The target was 2-oxo-4-hydroxy-4-carboxy-5-ureidoimidazoline decarboxylase from Verrucomicrobiota.

Target sequence: MISLSELNNLNTSAYVDALESLYEYSPWVVERSAASRPFTSIKSMQATLEGVIYAASDEEQLNLLVSHPDLAAKIEEISKLTDFSQSEQSRAGFASLPQDTLVAFRATLGAYREKFSHPFILCVSEHSAQEAIPILEARLQSSPKSERMACLAQVGRIGWHRLIQLVKS

Starting nanobody sequence: QVQLVETGGGLVQAGGSLRLSCATSGFTFSAPLMGWYRQAPGKERELVASILLLGSTKYADSVKGRFTISRDNAKNTISLEMNSLKPDDTAVYYCNIEDLAKGGEENWGQGTQVTVSS

Modelled complex:
Amino acid sequence: MISLSELNNLNTSAYVDALESLYEYSPWVVERSAASRPFTSIKSMQATLEGVIYAASDEEQLNLLVSHPDLAAKIEEISKLTDFSQSEQSRAGFASLPQDTLVAFRATLGAYREKFSHPFILCVSEHSAQEAIPILEARLQSSPKSERMACLAQVGRIGWHRLIQLVKS
Amino acid sequence: QVQLVETGGGLVQAGGSLRLSCATSGFTFSAPLMGWYRQAPGKERELVASILLLGSTKYADSVKGRFTISRDNAKNTISLEMNSLKPDDTAVYYCNIEDLAKGGEENWGQGTQVTVSS
Repeated sequence: MISLSELNNLNTSAYVDALESLYEYSPWVVERSAASRPFTSIKSMQATLEGVIYAASDEEQLNLLVSHPDLAAKIEEISKLTDFSQSEQSRAGFASLPQDTLVAFRATLGAYREKFSHPFILCVSEHSAQEAIPILEARLQSSPKSERMACLAQVGRIGWHRLIQLVKS
Repeated sequence: QVQLVETGGGLVQAGGSLRLSCATSGFTFSAPLMGWYRQAPGKERELVASILLLGSTKYADSVKGRFTISRDNAKNTISLEMNSLKPDDTAVYYCNIEDLAKGGEENWGQGTQVTVSS
């Protein structure tokens, strides 16, 4: 972990390198936040990072979403598990879902990707697998504009959980 | 070719129950939204209930608590259990399927008459 004080005193290149894992396919989020230093709290730092994302162009936001790790691929790996002794637990408990439910969930994630042209994005550390099911189906019925905002909000939640693992105040 | 066949309509007294069934075939949809609509004489067709692949449902306010939609993915059927029927429920009931992934084309059955007498 690195302190907030240390981050505030790094040169810009070192600052970006220290936070590389936050938005690894969209380093511009961290890069644009550097000018807002010094940060007074981890919460204010998170607000700045979210603000960079919300102020970004439609194309930049779409690229952020498209590059996000694909939950459908993660579910496919889980569905091949034959032994519970592989005890690296998914935080959301996807390994505990019935196989038929996993197959249907993967199919629905595929339909989501076909409709919106980017992966379904959900902060799985905040939701059980059982909770993700009705969320996915509700989001599948959303307008493109409403879904964009929901996805950016979830990126923010994922970023928050990564930030509190990297940074101490 | 998509085919939708409704059954189970009929005449029933107010307060009674009916179960509608829709056999579906001839489709390969990645996100089928399936549902029941109804049309009373002189009125527009309206959504009664819909259901998604993983079981999420939506109901018209006028039927909430009285009607239950369900699906059997193995048999490619959807059902509408209608309880506490009222004369205002009198209509032709239609089964419908739409692919949410692609949007656009809706597929309709021929309908089944439900008549609720006082």

All structures and binding outcomes here were computed, and none was tested by experiment.

## Design 1: position 52

The predicted effect of L to I at position 52 was to weaken binding. In the starting nanobody, which served as the first template, this CDR2 leucine lay against target E137 and Q141. The variant could not be placed reliably on the target. Isoleucine is just as large but branches nearer the backbone, so shape may have mattered here. L52 was kept.

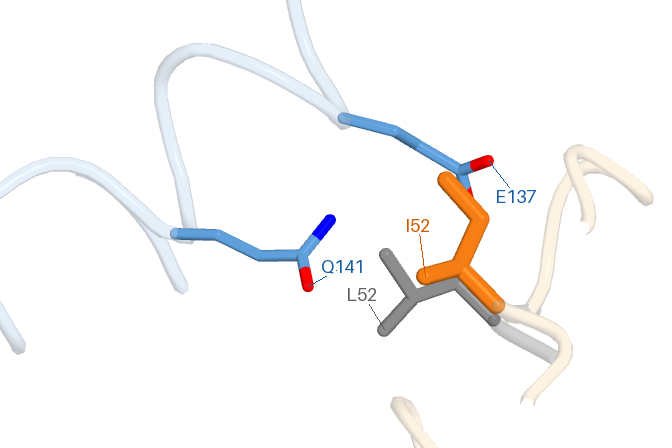
L to I at position 52 beside target E137 and Q141, with the old side chain gray, the new one orange and target residues blue. Here and below, any dashes link polar atoms that lie close in one sampled model; some don't hold up in repeat predictions, and the text doesn't count them.

## Design 2: positions 54 and 105

Modeled binding after L to M at position 54 and E to L at position 105 was weaker. Binder L54, in CDR2, had touched target A104, F105, I133 and E137, with a backbone hydrogen bond to E137. Binder E105, in CDR3, had no stable partner. The variant gave no dependable pose, leaving it unclear which mutation was responsible, and the template stood.

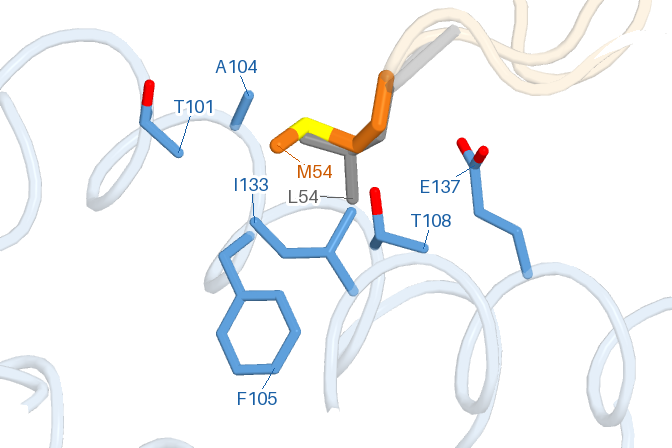
L to M at position 54, overlaid on the template's pose near target A104, F105, I133 and E137.

## Design 3: positions 33 and 58

With L to I at position 33 and K to N at position 58, one would expect tighter binding than the template's. Neither original residue had engaged the target consistently. The new I33, in CDR1, only grazed target Q141, and N58, in CDR2, made no lasting contact in this model. These contacts did little to explain the gain. Both mutations entered the template.

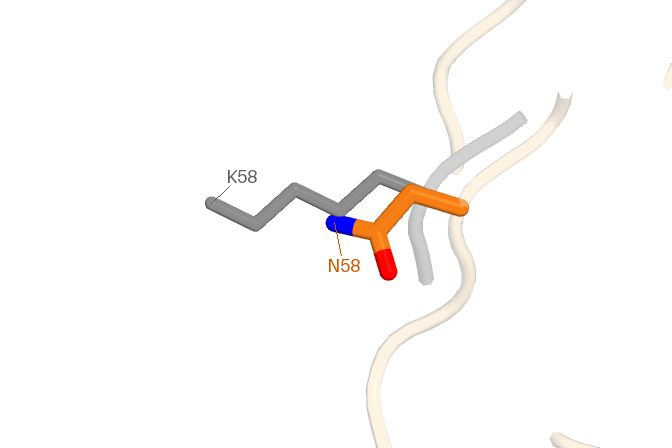
K to N at position 58, with no target residue near enough to draw.

## Design 4: position 54

With L to Y at position 54, binding probably deteriorated sharply, according to the prediction. The template's leucine nestled among target A104, F105, T108, I133 and E137, whereas the tyrosine variant found no convincing placement. This largely nonpolar patch may have been too confined for a rigid ring tipped with a hydroxyl. The mutation was dropped.

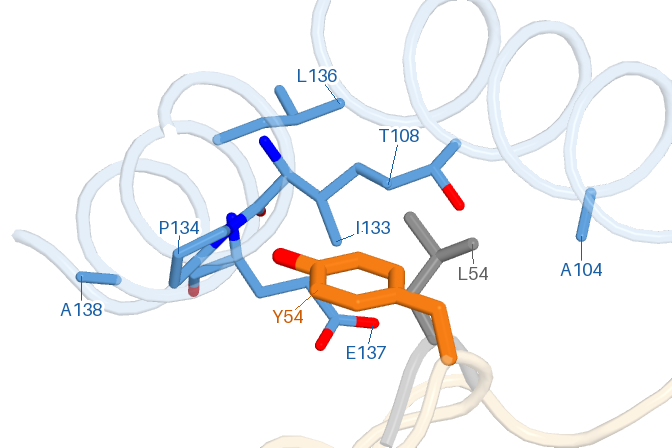
L to Y at position 54, overlaid near target A104, T108, I133 and E137.

## Design 5: positions 54 and 56

Together, L to Y at position 54 and S to G at position 56 were predicted to weaken binding greatly. Binder S56, in CDR2, had rested against target E137 and hydrogen-bonded to it through both backbone and side chain. Glycine removed the hydroxyl, and no clear pose emerged. Because tyrosine alone had already been very costly, glycine's share could not be judged. Neither was retained.

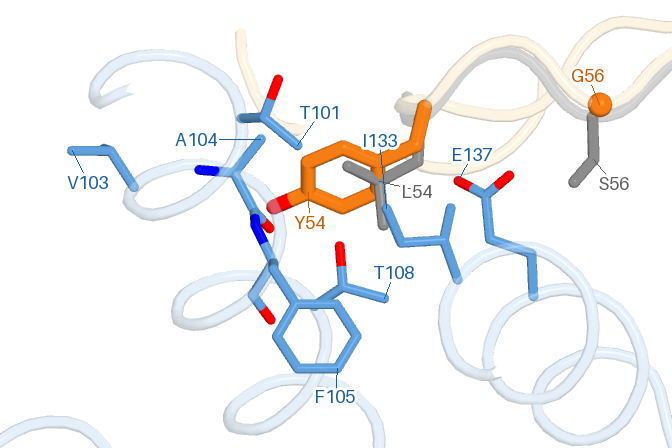
L to Y at position 54 and S to G at position 56, overlaid near target A104, F105, I133 and E137.

## Design 6: position 106

Computed binding after E to T at position 106 was stronger. This CDR3 position had no persistent target contact before or after, so direct interactions did not account for the result. Removing a negative charge might have suited a site bearing target E114 and E137, but that was conjecture. T106 was carried forward.

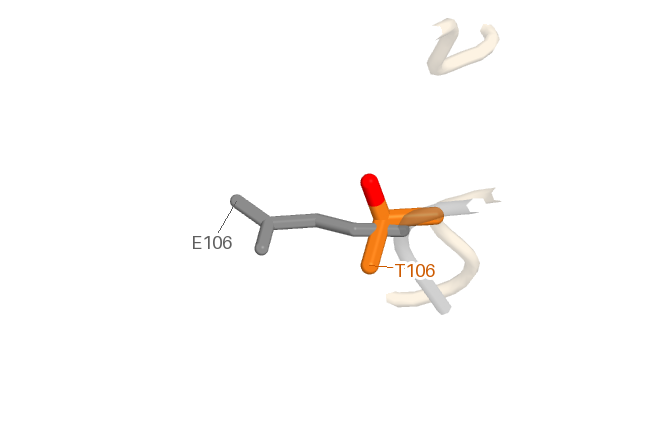
E to T at position 106, with no target residue within drawing distance.

## Design 7: positions 55 and 100

One would expect the variant with G to I at position 55 and L to G at position 100 to bind far more weakly than the template. Binder G55, in CDR2, had brushed target E137, while L100, in CDR3, had leaned on target L140. The variant's placement was uncertain. Crowding in CDR2, loss of the nonpolar CDR3 contact, or both could have been responsible. The template was unchanged.

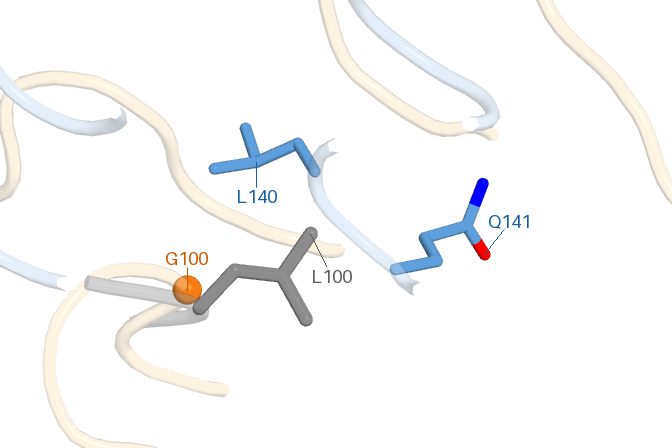
L to G at position 100, overlaid beside target L140 and Q141.

## Design 8: positions 56 and 100

For S to N at position 56 combined with L to N at position 100, predicted binding deteriorated severely. The original residues had hydrogen-bonded to target E137 and packed against target L140, respectively, and the variant yielded no trustworthy complex. Asparagine plausibly matched neither serine's geometry nor leucine's nonpolar surface, though the pair did not separate these effects. Both were discarded.

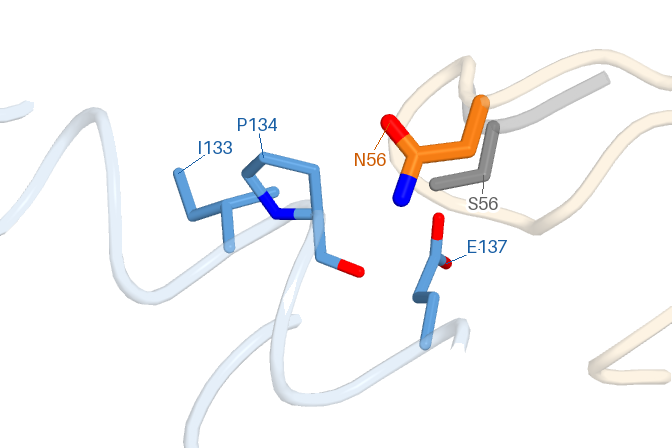
S to N at position 56, overlaid near target I133, P134 and E137.

## Design 9: positions 54 and 55

The modeled effect of L to S at position 54 and G to D at position 55 was to weaken binding greatly. No reliable pose showed the new contacts. Serine was probably too small and polar to replace leucine against target F105 and I133, and aspartate may have repelled target E137, which glycine had lightly touched. Either could explain the loss, and neither was kept.

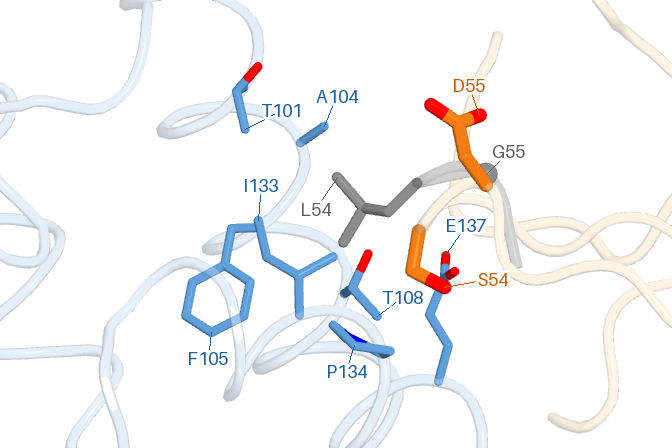
L to S at position 54 and G to D at position 55, overlaid near target F105, I133 and E137.

## Design 10: positions 30 and 58

Predicted binding after S to I at position 30 and N to L at position 58 was much weaker. Binder S30, in CDR1, had skimmed target A107, A111 and E114. In the current template, N58 formed a hydrogen bond to target Q141, which a leucine side chain cannot make. The variant had no well-defined pose, and added bulk at position 30 was also a possible cause. The template stayed.

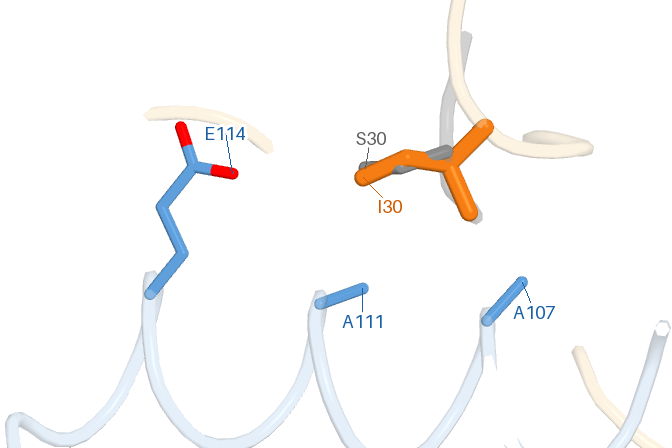
S to I at position 30, overlaid near target A107, A111 and E114.

## Design 11: position 56

With S to N at position 56 alone, one would expect far weaker binding than the template's. Serine's hydrogen bonding to target E137 gave way to an unresolved interface. Asparagine can also donate hydrogen bonds, so the result suggested that polarity was insufficient without serine's short reach. S56 was retained.

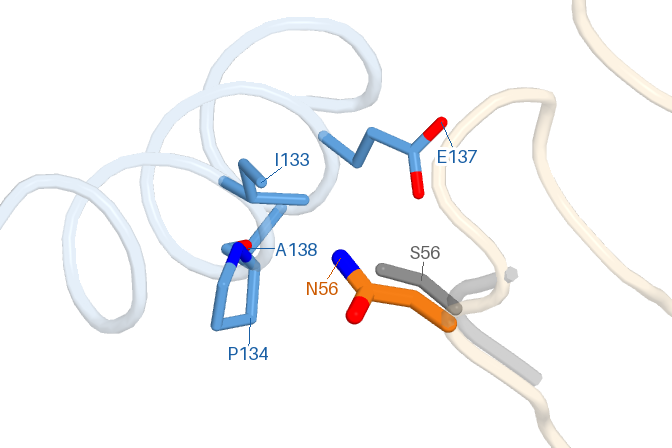
S to N at position 56, overlaid beside target I133, P134, E137 and A138.

## Design 12: position 54

With L to M at position 54 alone, binding probably improved, going by the model. Like leucine, methionine contacted target A104, F105, T108, I133 and E137 and kept the backbone hydrogen bond to E137. Its flexible, unbranched chain may have fitted the same patch more closely. The loss in design 2 therefore likely reflected the accompanying mutation at position 105 or the different template. M54 was adopted.

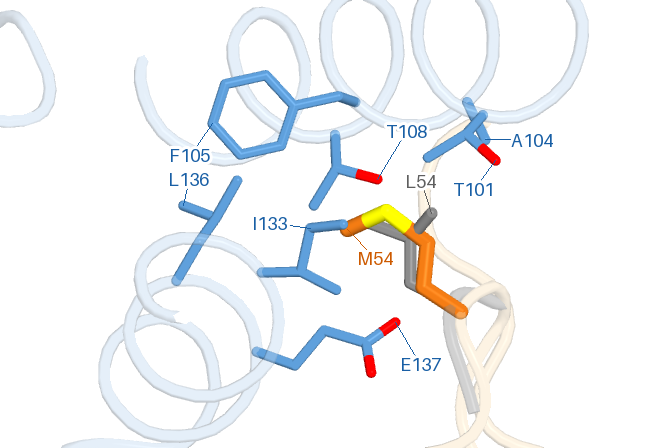
L to M at position 54 among target A104, F105, T108, I133 and E137.

## Design 13: positions 31 and 56

The computed effect of A to M at position 31 and S to M at position 56 was to weaken binding severely. Binder A31, in CDR1, had made only glancing contact with target A111 and L140, and the variant could not be positioned with confidence. Losing the hydroxyl that bonded to target E137 was a plausible cause, although crowding at position 31 could not be excluded. Both mutations were set aside.

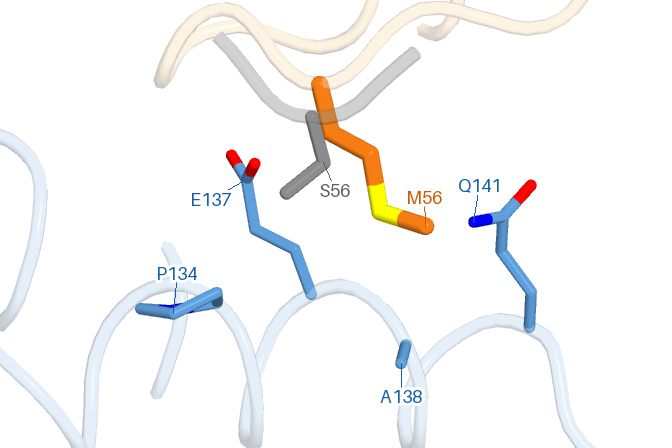
S to M at position 56 near target P134, E137, A138 and Q141.

## Design 14: position 100

Modeled binding after L to G at position 100 alone was much weaker. Glycine left no side chain to meet target L140, and the complex had no settled arrangement. Lost nonpolar packing, perhaps with a looser CDR3, was the likely reason, and it could have sufficed to explain design 7. The template kept L100.

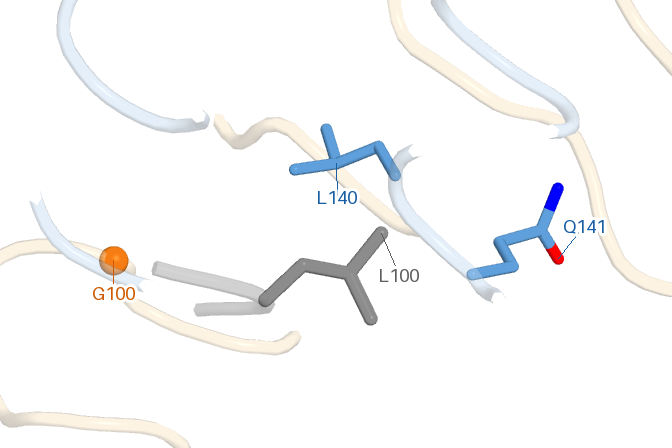
L to G at position 100, overlaid on the template's pose by target L140 and Q141.

## Design 15: position 33

One would expect the reversion I to L at position 33 to loosen binding. Both residues only grazed target Q141, but with leucine the hydrogen bond from binder N58 to Q141 disappeared. Isoleucine may thus have helped indirectly, by supporting that interaction. I33 remained in the template.

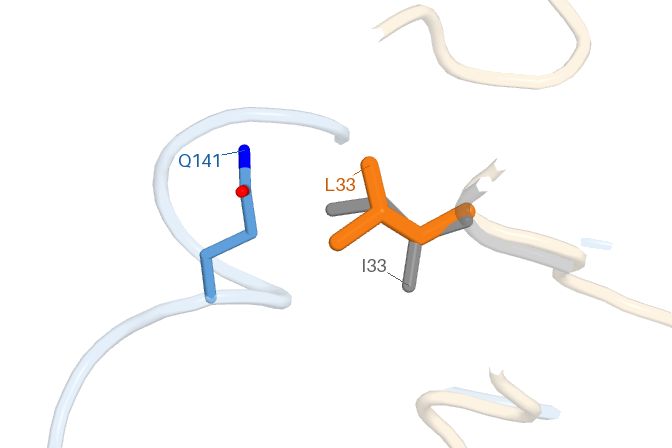
I to L at position 33 beside target Q141.

## Design 16: positions 30 and 100

For S to N at position 30 with L to F at position 100, predicted binding improved. Binder F100 kept leucine's contact with target L140 and also reached target E114 and K115, possibly lying along their side-chain carbons. N30 brushed only target A107, where serine had also brushed A111. Binder P32 gained packing against target A111 as binder A101 lost it. The broader aromatic contact was an attractive explanation, but neither mutation was tested alone. Both were carried forward.

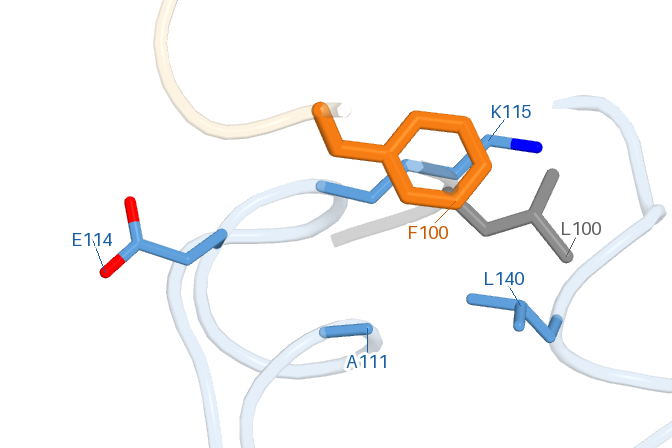
L to F at position 100 near target A111, E114, K115 and L140, with the previous binder overlaid on the new pose.

## The resulting nanobody

Design 16 was the best overall, with a confidently modeled interface and much stronger predicted binding than the start. Its new residues were N30, I33, M54, N58, F100 and T106.

Final sequence: QVQLVETGGGLVQAGGSLRLSCATSGFTFNAPIMGWYRQAPGKERELVASILLMGSTNYADSVKGRFTISRDNAKNTISLEMNSLKPDDTAVYYCNIEDFAKGGETNWGQGTQVTVSS

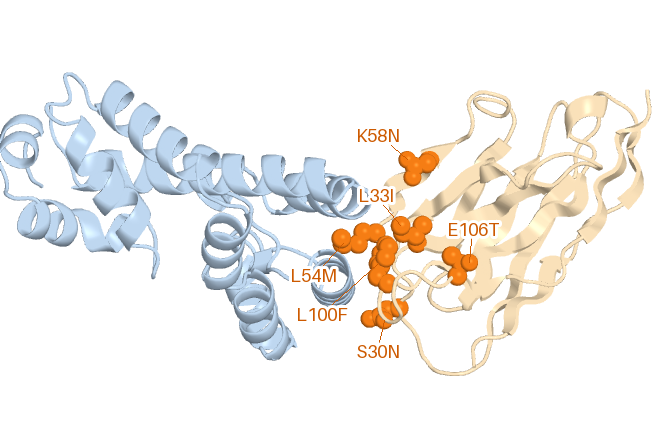
The final complex, with the target pale blue, the binder pale orange and side chains that differ from the start as orange spheres.

The predictions favored a binder that gripped this helical surface through CDR2, centered on target E137. Binder L52 packed against target E137 and Q141, L53 met target A104, and the backbones of L53, M54 and S56 hydrogen-bonded to E137. Position 54 did best with a flexible nonpolar side chain, methionine ahead of leucine, and position 56 with serine's small hydroxyl. Isoleucine was preferred at position 33, alongside an N58 able to bond to target Q141. In CDR3, the models favored a large hydrophobic residue at position 100 against target L140, with phenylalanine in the best design, and threonine over glutamate at the noncontacting position 106.

The clearest substitutions to avoid were isoleucine at 52, tyrosine at 54, asparagine at 56 and glycine at 100. Replacing binder G55, or placing leucine at 58 or 105, was also disfavored, though only in combination with other mutations.